# A minibinder against an Mrr domain-containing type IV restriction endonuclease

The binder covers a largely hydrophobic surface of this Mrr domain-containing protein: an exposed strand, the loops at either end, and a neighboring short helix.

Target: MMVDVRAKGATAETKIRNELRLATGLKWERTPGSGALDEKHGLKGDLYIPNEKNIFCVECKHYADDHFTSTLLTSKNPQIIDWWQQAIRQGKQVGRKPLLLFKHDRSKVFAAYEDMPDNDYRFVFLNLLGYNFYISLMSEWLKFENPKFIE

Starting binder, 91 residues: RKRRYFDLPFVMETDKDVILPFRLYLRPDEDTGTLRLVLEVTVTFADGEELELIIYIPIPRSSSDDEEELEELFEEAAEEFVEFAEEVARQ

Predicted starting complex, target first:
Amino acid sequence: MMVDVRAKGATAETKIRNELRLATGLKWERTPGSGALDEKHGLKGDLYIPNEKNIFCVECKHYADDHFTSTLLTSKNPQIIDWWQQAIRQGKQVGRKPLLLFKHDRSKVFAAYEDMPDNDYRFVFLNLLGYNFYISLMSEWLKFENPKFIE
Amino acid sequence: RKRRYFDLPFVMETDKDVILPFRLYLRPDEDTGTLRLVLEVTVTFADGEELELIIYIPIPRSSSDDEEELEELFEEAAEEFVEFAEEVARQ
């Protein structure tokens, strides 16, 4: 019996969307059509808030194993850098800030973002390959920073 | 800026020796004055590329005035980092 990787990714996006809805009270939805043909409608990323001017372009990633911690200190090309590059690129295409949300099968959701947290919770700063950004649990970032998602 | 530093040389039993320096210290938040425990790691790869990793861990207000509790937090953080580094080395 094999798990369909595409079905698993869609399930993870739905879980992340539902957590965002609960934490923010906003009507987060999955981006229709999987992207390529909707560029002219300003729809990039995996999640958005319909009928609003979104501040973030949200990219969601799901991975089977916890590759983040095992390769971060030993690889000059860790997967998270590729994901962050994609989040930046898609955000630029629609004039929005990058937001990367990622998890593996049994983890909580992590958030990667540009601005240094101002509050007392655990977070990480990473600088590699000319990219720098912050990472924390998404739940902590939402709770303590209360970021603005809509203009 | 005053810091306490630990250098922890780390050697793998593979084809390569790896030295994984880190610094562990307390840093007050400039805005609030609350203390954070900070772990800094800098890795230089063979081609000269550098990774900078900084982990910020909040200090409970009750712990910030208790020197013995702060020492325990330092030891725990150092032990967790050593365990992590050893796990990475086995990869």
């Amino acid at each position: 019996m094999m798990v369909d990787v595409r079905a698993k990714g869609a399930t993870a996006e739905t879980k992340i969307r539902n957590e965002l809805r609960l934490a923010t009270g906003l009507k987060w939805e999955r981006t229709p059509g999987s992207g390529a043909l909707d560029e002219k409608h300003g729809l990039k990323g995996d999640l958005y808030i319909p009928n609003e001017k979104n501040i973030f372009c949200v990219e969601c990633k799901h991975y089977a194993d916890d590759h983040f911690t095992s390769t971060l200190l030993t690889s000059k090309n860790p997967q998270i850098i590729d994901w962050w590059q994609q989040a930046i690129r898609q955000g630029k295409q629609v004039g929005r800030k990058p937001l990367l949300l990622f998890k593996h099968d049994r983890s909580k959701v992590f958030a990667a973002y540009e601005d240094m947290p101002d509050n007392d919770y655990r977070f990480v700063f990473l600088n590699l390959l000319g990219y720098n950004f912050y990472i924390s649990l998404m739940s902590e970032w939402l709770k303590f920073e209360n970021p603005k998602f809509i203009e | 800026r005053k810091r306490r530093y630990f250098d922890l040389p780390f050697v793998m039993e593979t084809d390569k020796d790896v030295i994984l320096p880190f610094r562990l210290y307390l840093r007050p938040d400039e805005d609030t004055g609350t203390l954070r425990l900070v772990l800094e790691v800098t890795v230089t790869f063979a081609d000269g590329e550098e990774l900078e990793l900084i982990i910020y861990i909040p200090i409970p207000r009750s712990s910030s005035d208790d020197e013995e509790e702060l020492e325990e937090l330092f030891e725990e953080a150092a032990e967790e980092f050593v365990e992590f580094a050893e796990e990475v080395a086995r990869q």

The binder's fourth strand pairs with target strand F123–L128, while its third strand and second helix reach target residues T69–K76. All structures and binding changes here come from a computational model, and none is measured.

## 1. E52M, I54E, Y56E

With these swaps, the binder is predicted to grip the target far worse than the starting design. All lie on the pairing strand, where E52 hydrogen-bonds to target N127, I54 rests on F125, and Y56 covers M116 and F123. The mutant has no reliable placement, perhaps because glutamates suit that hydrophobic face poorly.

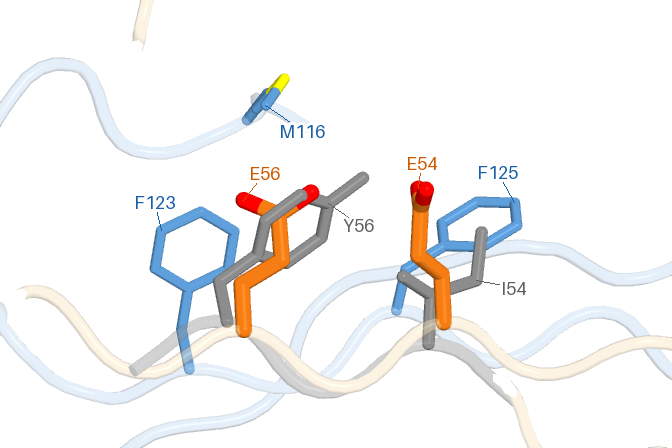
Y56E and I54E overlaid on the earlier pose by target M116, F123 and F125, with old side chains gray, new ones orange and target residues blue. The close-ups each come from a single predicted structure, whose polar contacts are dashed; some don't hold up in repeat predictions, and the text doesn't count them.

## 2. E49Q, L51A, F84L

My read on this mutant: probably a large loss in predicted affinity. E49 normally hydrogen-bonds to the backbone of target L129, while L51 and F84 flank target L73. Shrinking both hydrophobes may underfill the interface, though the new pose is too uncertain to tell.

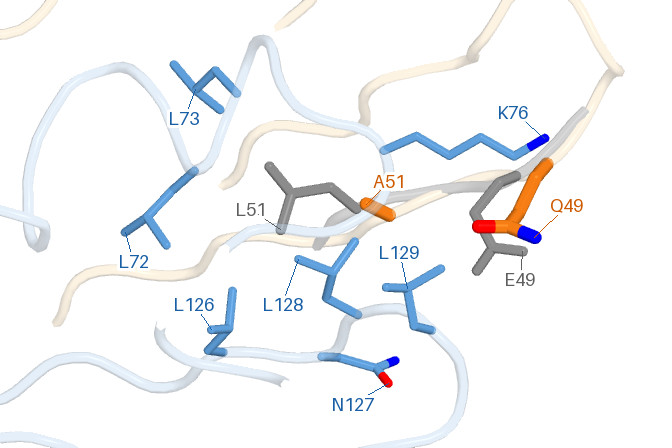
L51A and E49Q near target L73, L126, L128 and L129.

## 3. R36V, Y56M

This mutant models as a far worse binder than the current lead, still the starting design. R36 and Y56 both lean on target F123, and R36 also hydrogen-bonds to the N119 backbone. Valine cannot make that bond and methionine lacks a ring, which may explain why no convincing complex emerges.

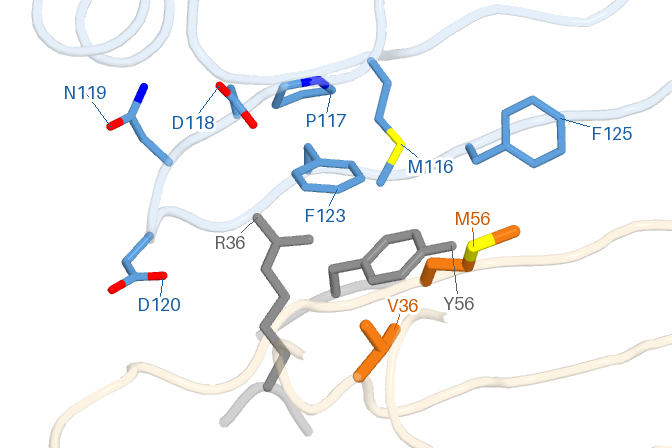
Y56M and R36V around target M116, N119 and F123.

## 4. V43R, E52Q, I57E

With these swaps, the binder is predicted to grip far better. V43 only grazes target L73, whereas arginine hydrogen-bonds to its backbone. E57 keeps isoleucine's contact with target R122 and adds a salt bridge. Q52 loses a side-chain bond to target N127 but preserves the backbone pairing.

The new polar contacts plausibly drive the gain, though no swap is tested alone. All three carry forward as the current lead.

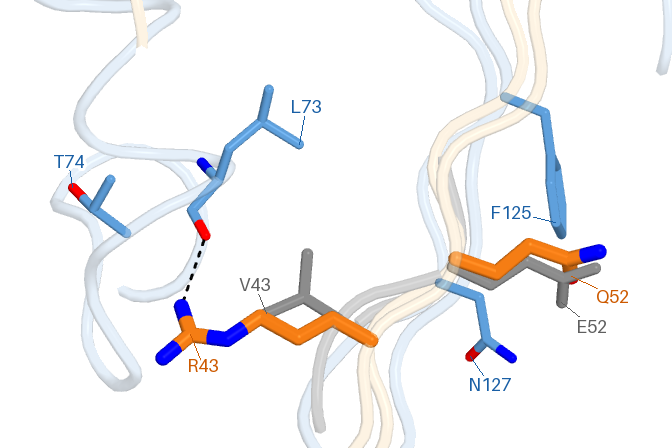
E52Q and V43R beside target L73, T74, F125 and N127.

## 5. E50Y, L51H, I55A

Here I expect a steep drop in affinity. E50 is peripheral, but L51 nestles against target L73 and L128, and I55 against R122 and V124. A polar histidine and a short alanine probably weaken this packing; the model cannot settle on a pose.

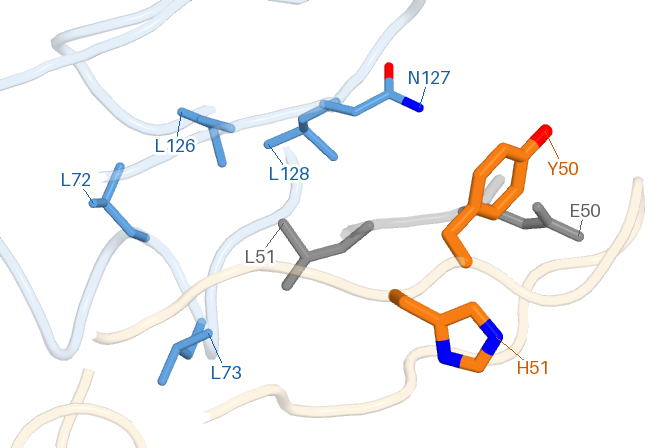
L51H and E50Y overlaid on the earlier pose near target L73, N127 and L128.

## 6. L51A, P58I

The mutant is computed to be a far worse binder than the current lead. Alanine shortens the side chain meeting target L73 and L128, and isoleucine replaces the rigid proline against target D120 and Y121. Without a trustworthy pose, either could be responsible.

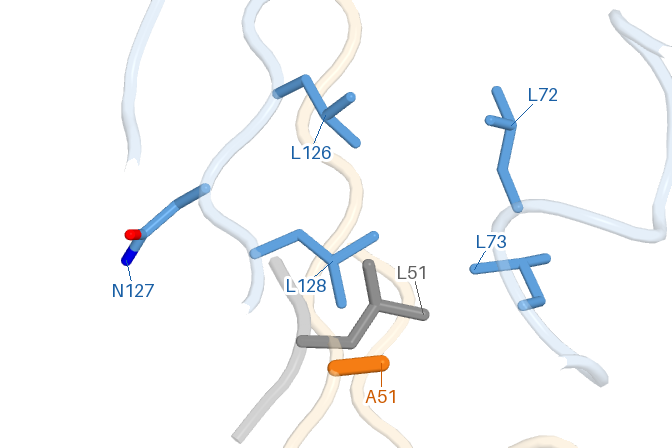
L51A among target L73, L126 and L128.

## 7. R36F, E49R, Q52L

With these swaps, the predicted grip is worse. F36 still contacts target F123 but drops the bond to N119. R49 moves its hydrogen bond from the backbone of target L129 to that of K76, and L52 gains contact with target F125. Binder D47 and E80 lose their salt bridges to target K76 and R122, which may outweigh the additions.

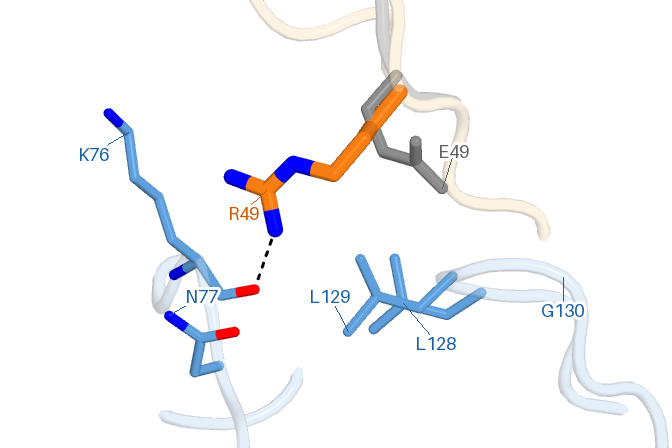
E49R near target K76 and L129.

## 8. R36H, L53Y, P58D

My read is a large loss in modelled affinity, with no dependable pose. L53 sits among target L72, L73, V124 and L126, where tyrosine may be too bulky and polar. Histidine also shortens the reach toward target N119, and aspartate puts negative charge where proline meets target D120.

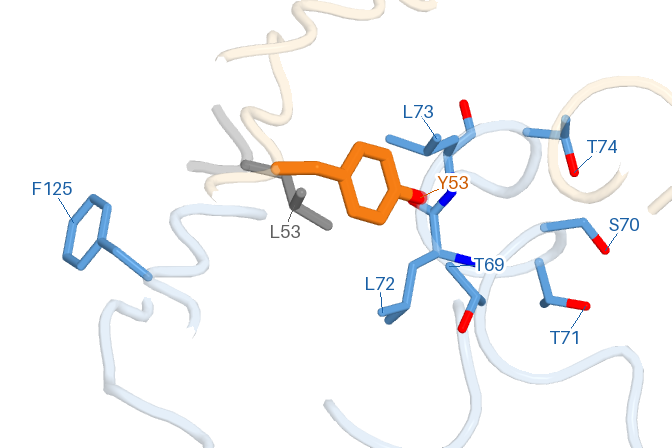
L53Y overlaid on the earlier pose by target L72, L73 and F125.

## 9. I54V, V88K

This mutant is predicted to bind far worse than the current lead. V54 retains both backbone pairing and side-chain contact with target F125. On the binder's helix, K88 keeps valine's contact with target S70 but loses L73, and the salt bridge from binder E80 to target R122 disappears. Poorer cover of L73 may contribute.

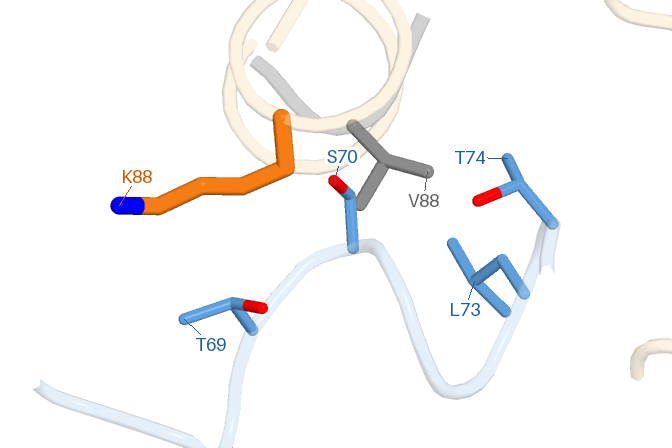
V88K beside target S70 and L73.

## 10. T34K, R43W, Q52L

With these swaps, the binder grips worse in the model. K34 turns a glancing contact with target D120 into a salt bridge, and L52 again reaches target F125. But tryptophan gives up R43's bond to the target L73 backbone, and binder V41 and L53 lose touch with L73. Loosening there seems the likelier cause.

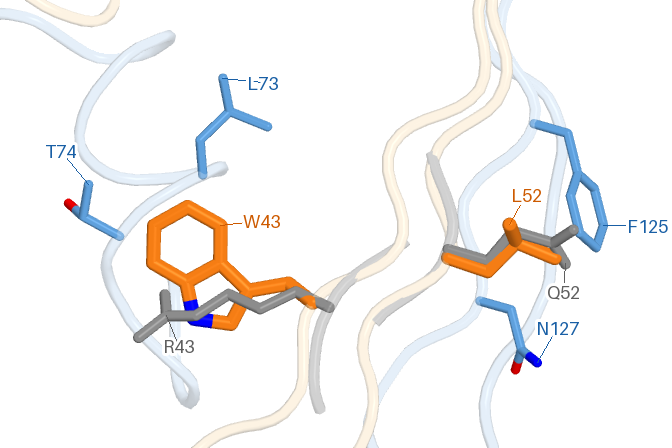
Q52L and R43W near target L73, F125 and N127.

## 11. E50D, L51F

I expect much lower affinity here. Position 50 remains peripheral, while F51 keeps leucine's partners, target L73 and L128, and adds L126. Meanwhile binder L53, F84 and V88 lose contact with target L72, T69 and S70, respectively. The larger ring may be wedging the target helix away.

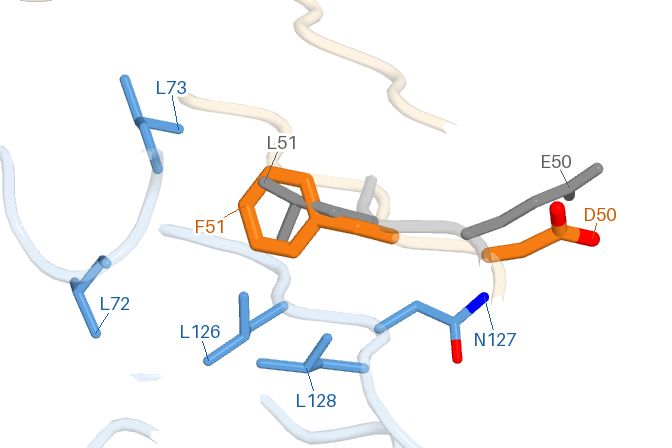
E50D and L51F by target L73, L126 and L128.

## 12. L51G, Y56V, Q91D

The mutant models as a worse binder than the current lead. Glycine abandons the packing against target L73 and L128, and V56 keeps target F123 but loses M116. D91 adds a hydrogen bond to target S70, apparently too little compensation. The contacts do not explain why this mutant fares less badly than those carrying L51A.

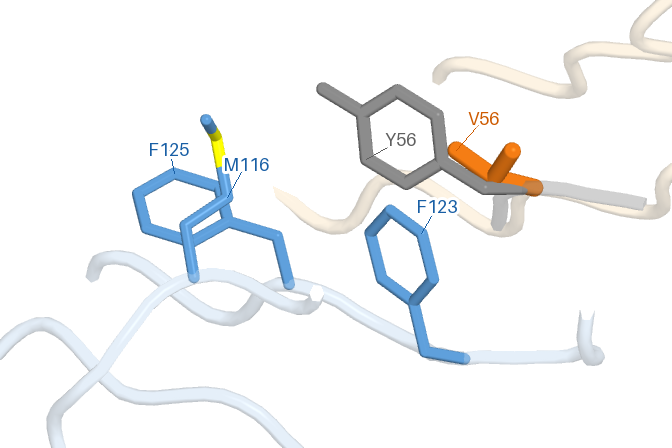
Y56V beside target M116, F123 and F125.

## 13. D47M, E50S, I54E

With these swaps, a weaker grip is predicted. Methionine forfeits D47's salt bridge to target K76, and position 50 stays marginal. E54 maintains pairing and contact with target F125, but sets a charge against its ring. Either the lost bridge or that mismatch could account for the decline.

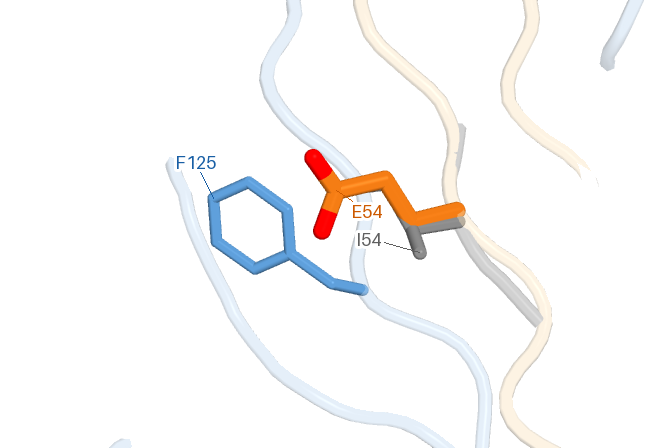
I54E against target F125.

## 14. F45V, P58S, V88L

My read: probably a large loss in computed affinity. The swaps remove F45's ring from target S75 and K76, take proline away from target D120 and Y121, and enlarge the side chain facing target S70 and L73. The resulting pose is too doubtful to separate their effects.

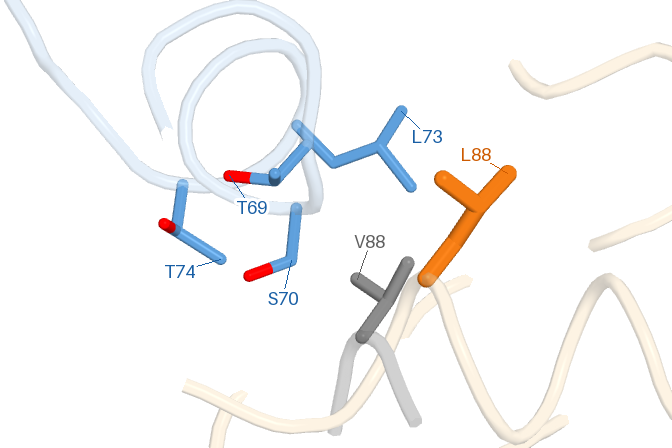
V88L near target S70 and L73.

## 15. D17G, D29N

This mutant is predicted to be a better binder than the current lead. Neither aspartate makes a steady target contact, nor does G17. N29, however, hydrogen-bonds to target D120 and the D118 backbone, and binder T32 now engages D120 too.

A neutral amide probably lets this edge approach the acidic loop, even though binder D31 ends up near the like-charged D118. An indirect contribution from G17 remains possible, and both swaps join the current lead.

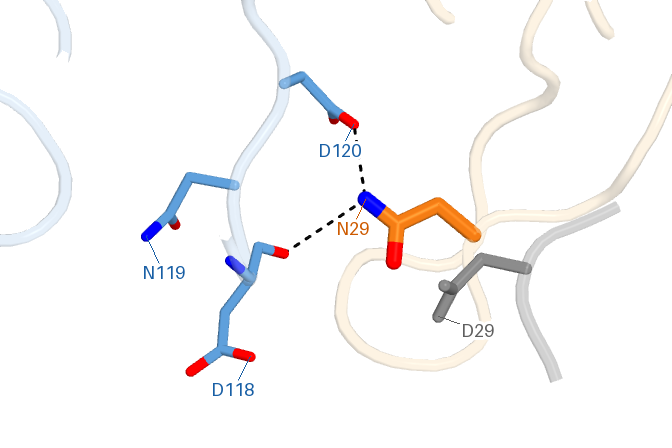
D29N beside target D118, N119 and D120.

## 16. A77K, Q91R

With these swaps, the predicted grip is about the same. Neither original residue holds a steady contact in the current lead. R91 hydrogen-bonds to target S70 and touches T74, but K77 brings positive charge near target R122, and binder E57 loses its packing there. The effects may cancel, and neither swap is kept.

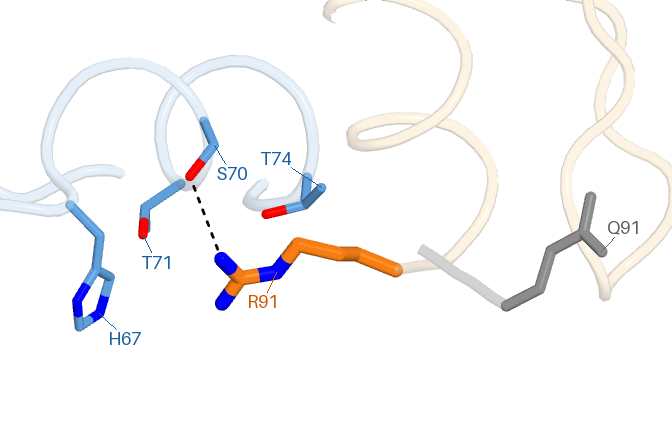
Q91R near target S70 and T74, with the old binder overlaid on the new pose.

## What this target wants

The best design is mutant 15, carrying D17G, D29N, V43R, E52Q and I57E. It is predicted to bind far better than the start, with a confidently modelled interface.

Final binder: RKRRYFDLPFVMETDKGVILPFRLYLRPNEDTGTLRLVLEVTRTFADGEELQLIIYEPIPRSSSDDEEELEELFEEAAEEFVEFAEEVARQ

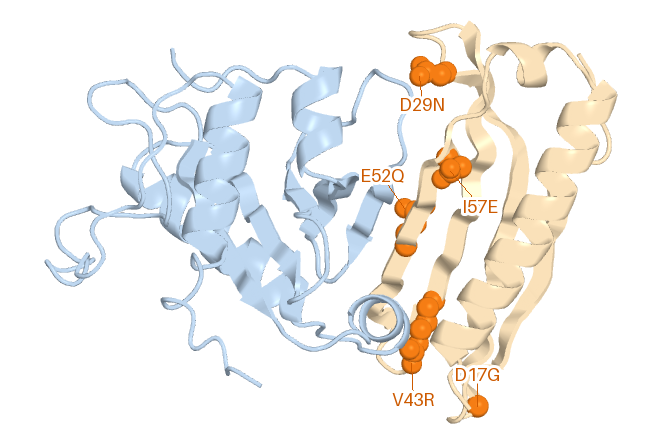
The final complex, target pale blue and binder pale orange, with side chains changed from the start as orange spheres.

The predictions favor a binder strand paired to target F123, F125 and N127 through positions 56, 54 and 52. They favor hydrophobes along it: leucines at 51 and 53, isoleucines at 54 and 55, tyrosine at 56 and proline at 58. Binder V41, F84 and V88 complete the cover of target L73, and F45 lies against target S75 and K76.

At the rim, they favor arginine at 43 for the target helix's backbone, acids at 47 and 57 for target K76 and R122, and a neutral hydrogen-bond donor at 29 for the acidic loop.

Because the swaps come in groups, these preferences are inferences. The modelled results argue against resizing L51, adding charge to the hydrophobic face, or trading established packing and salt bridges for new peripheral contacts.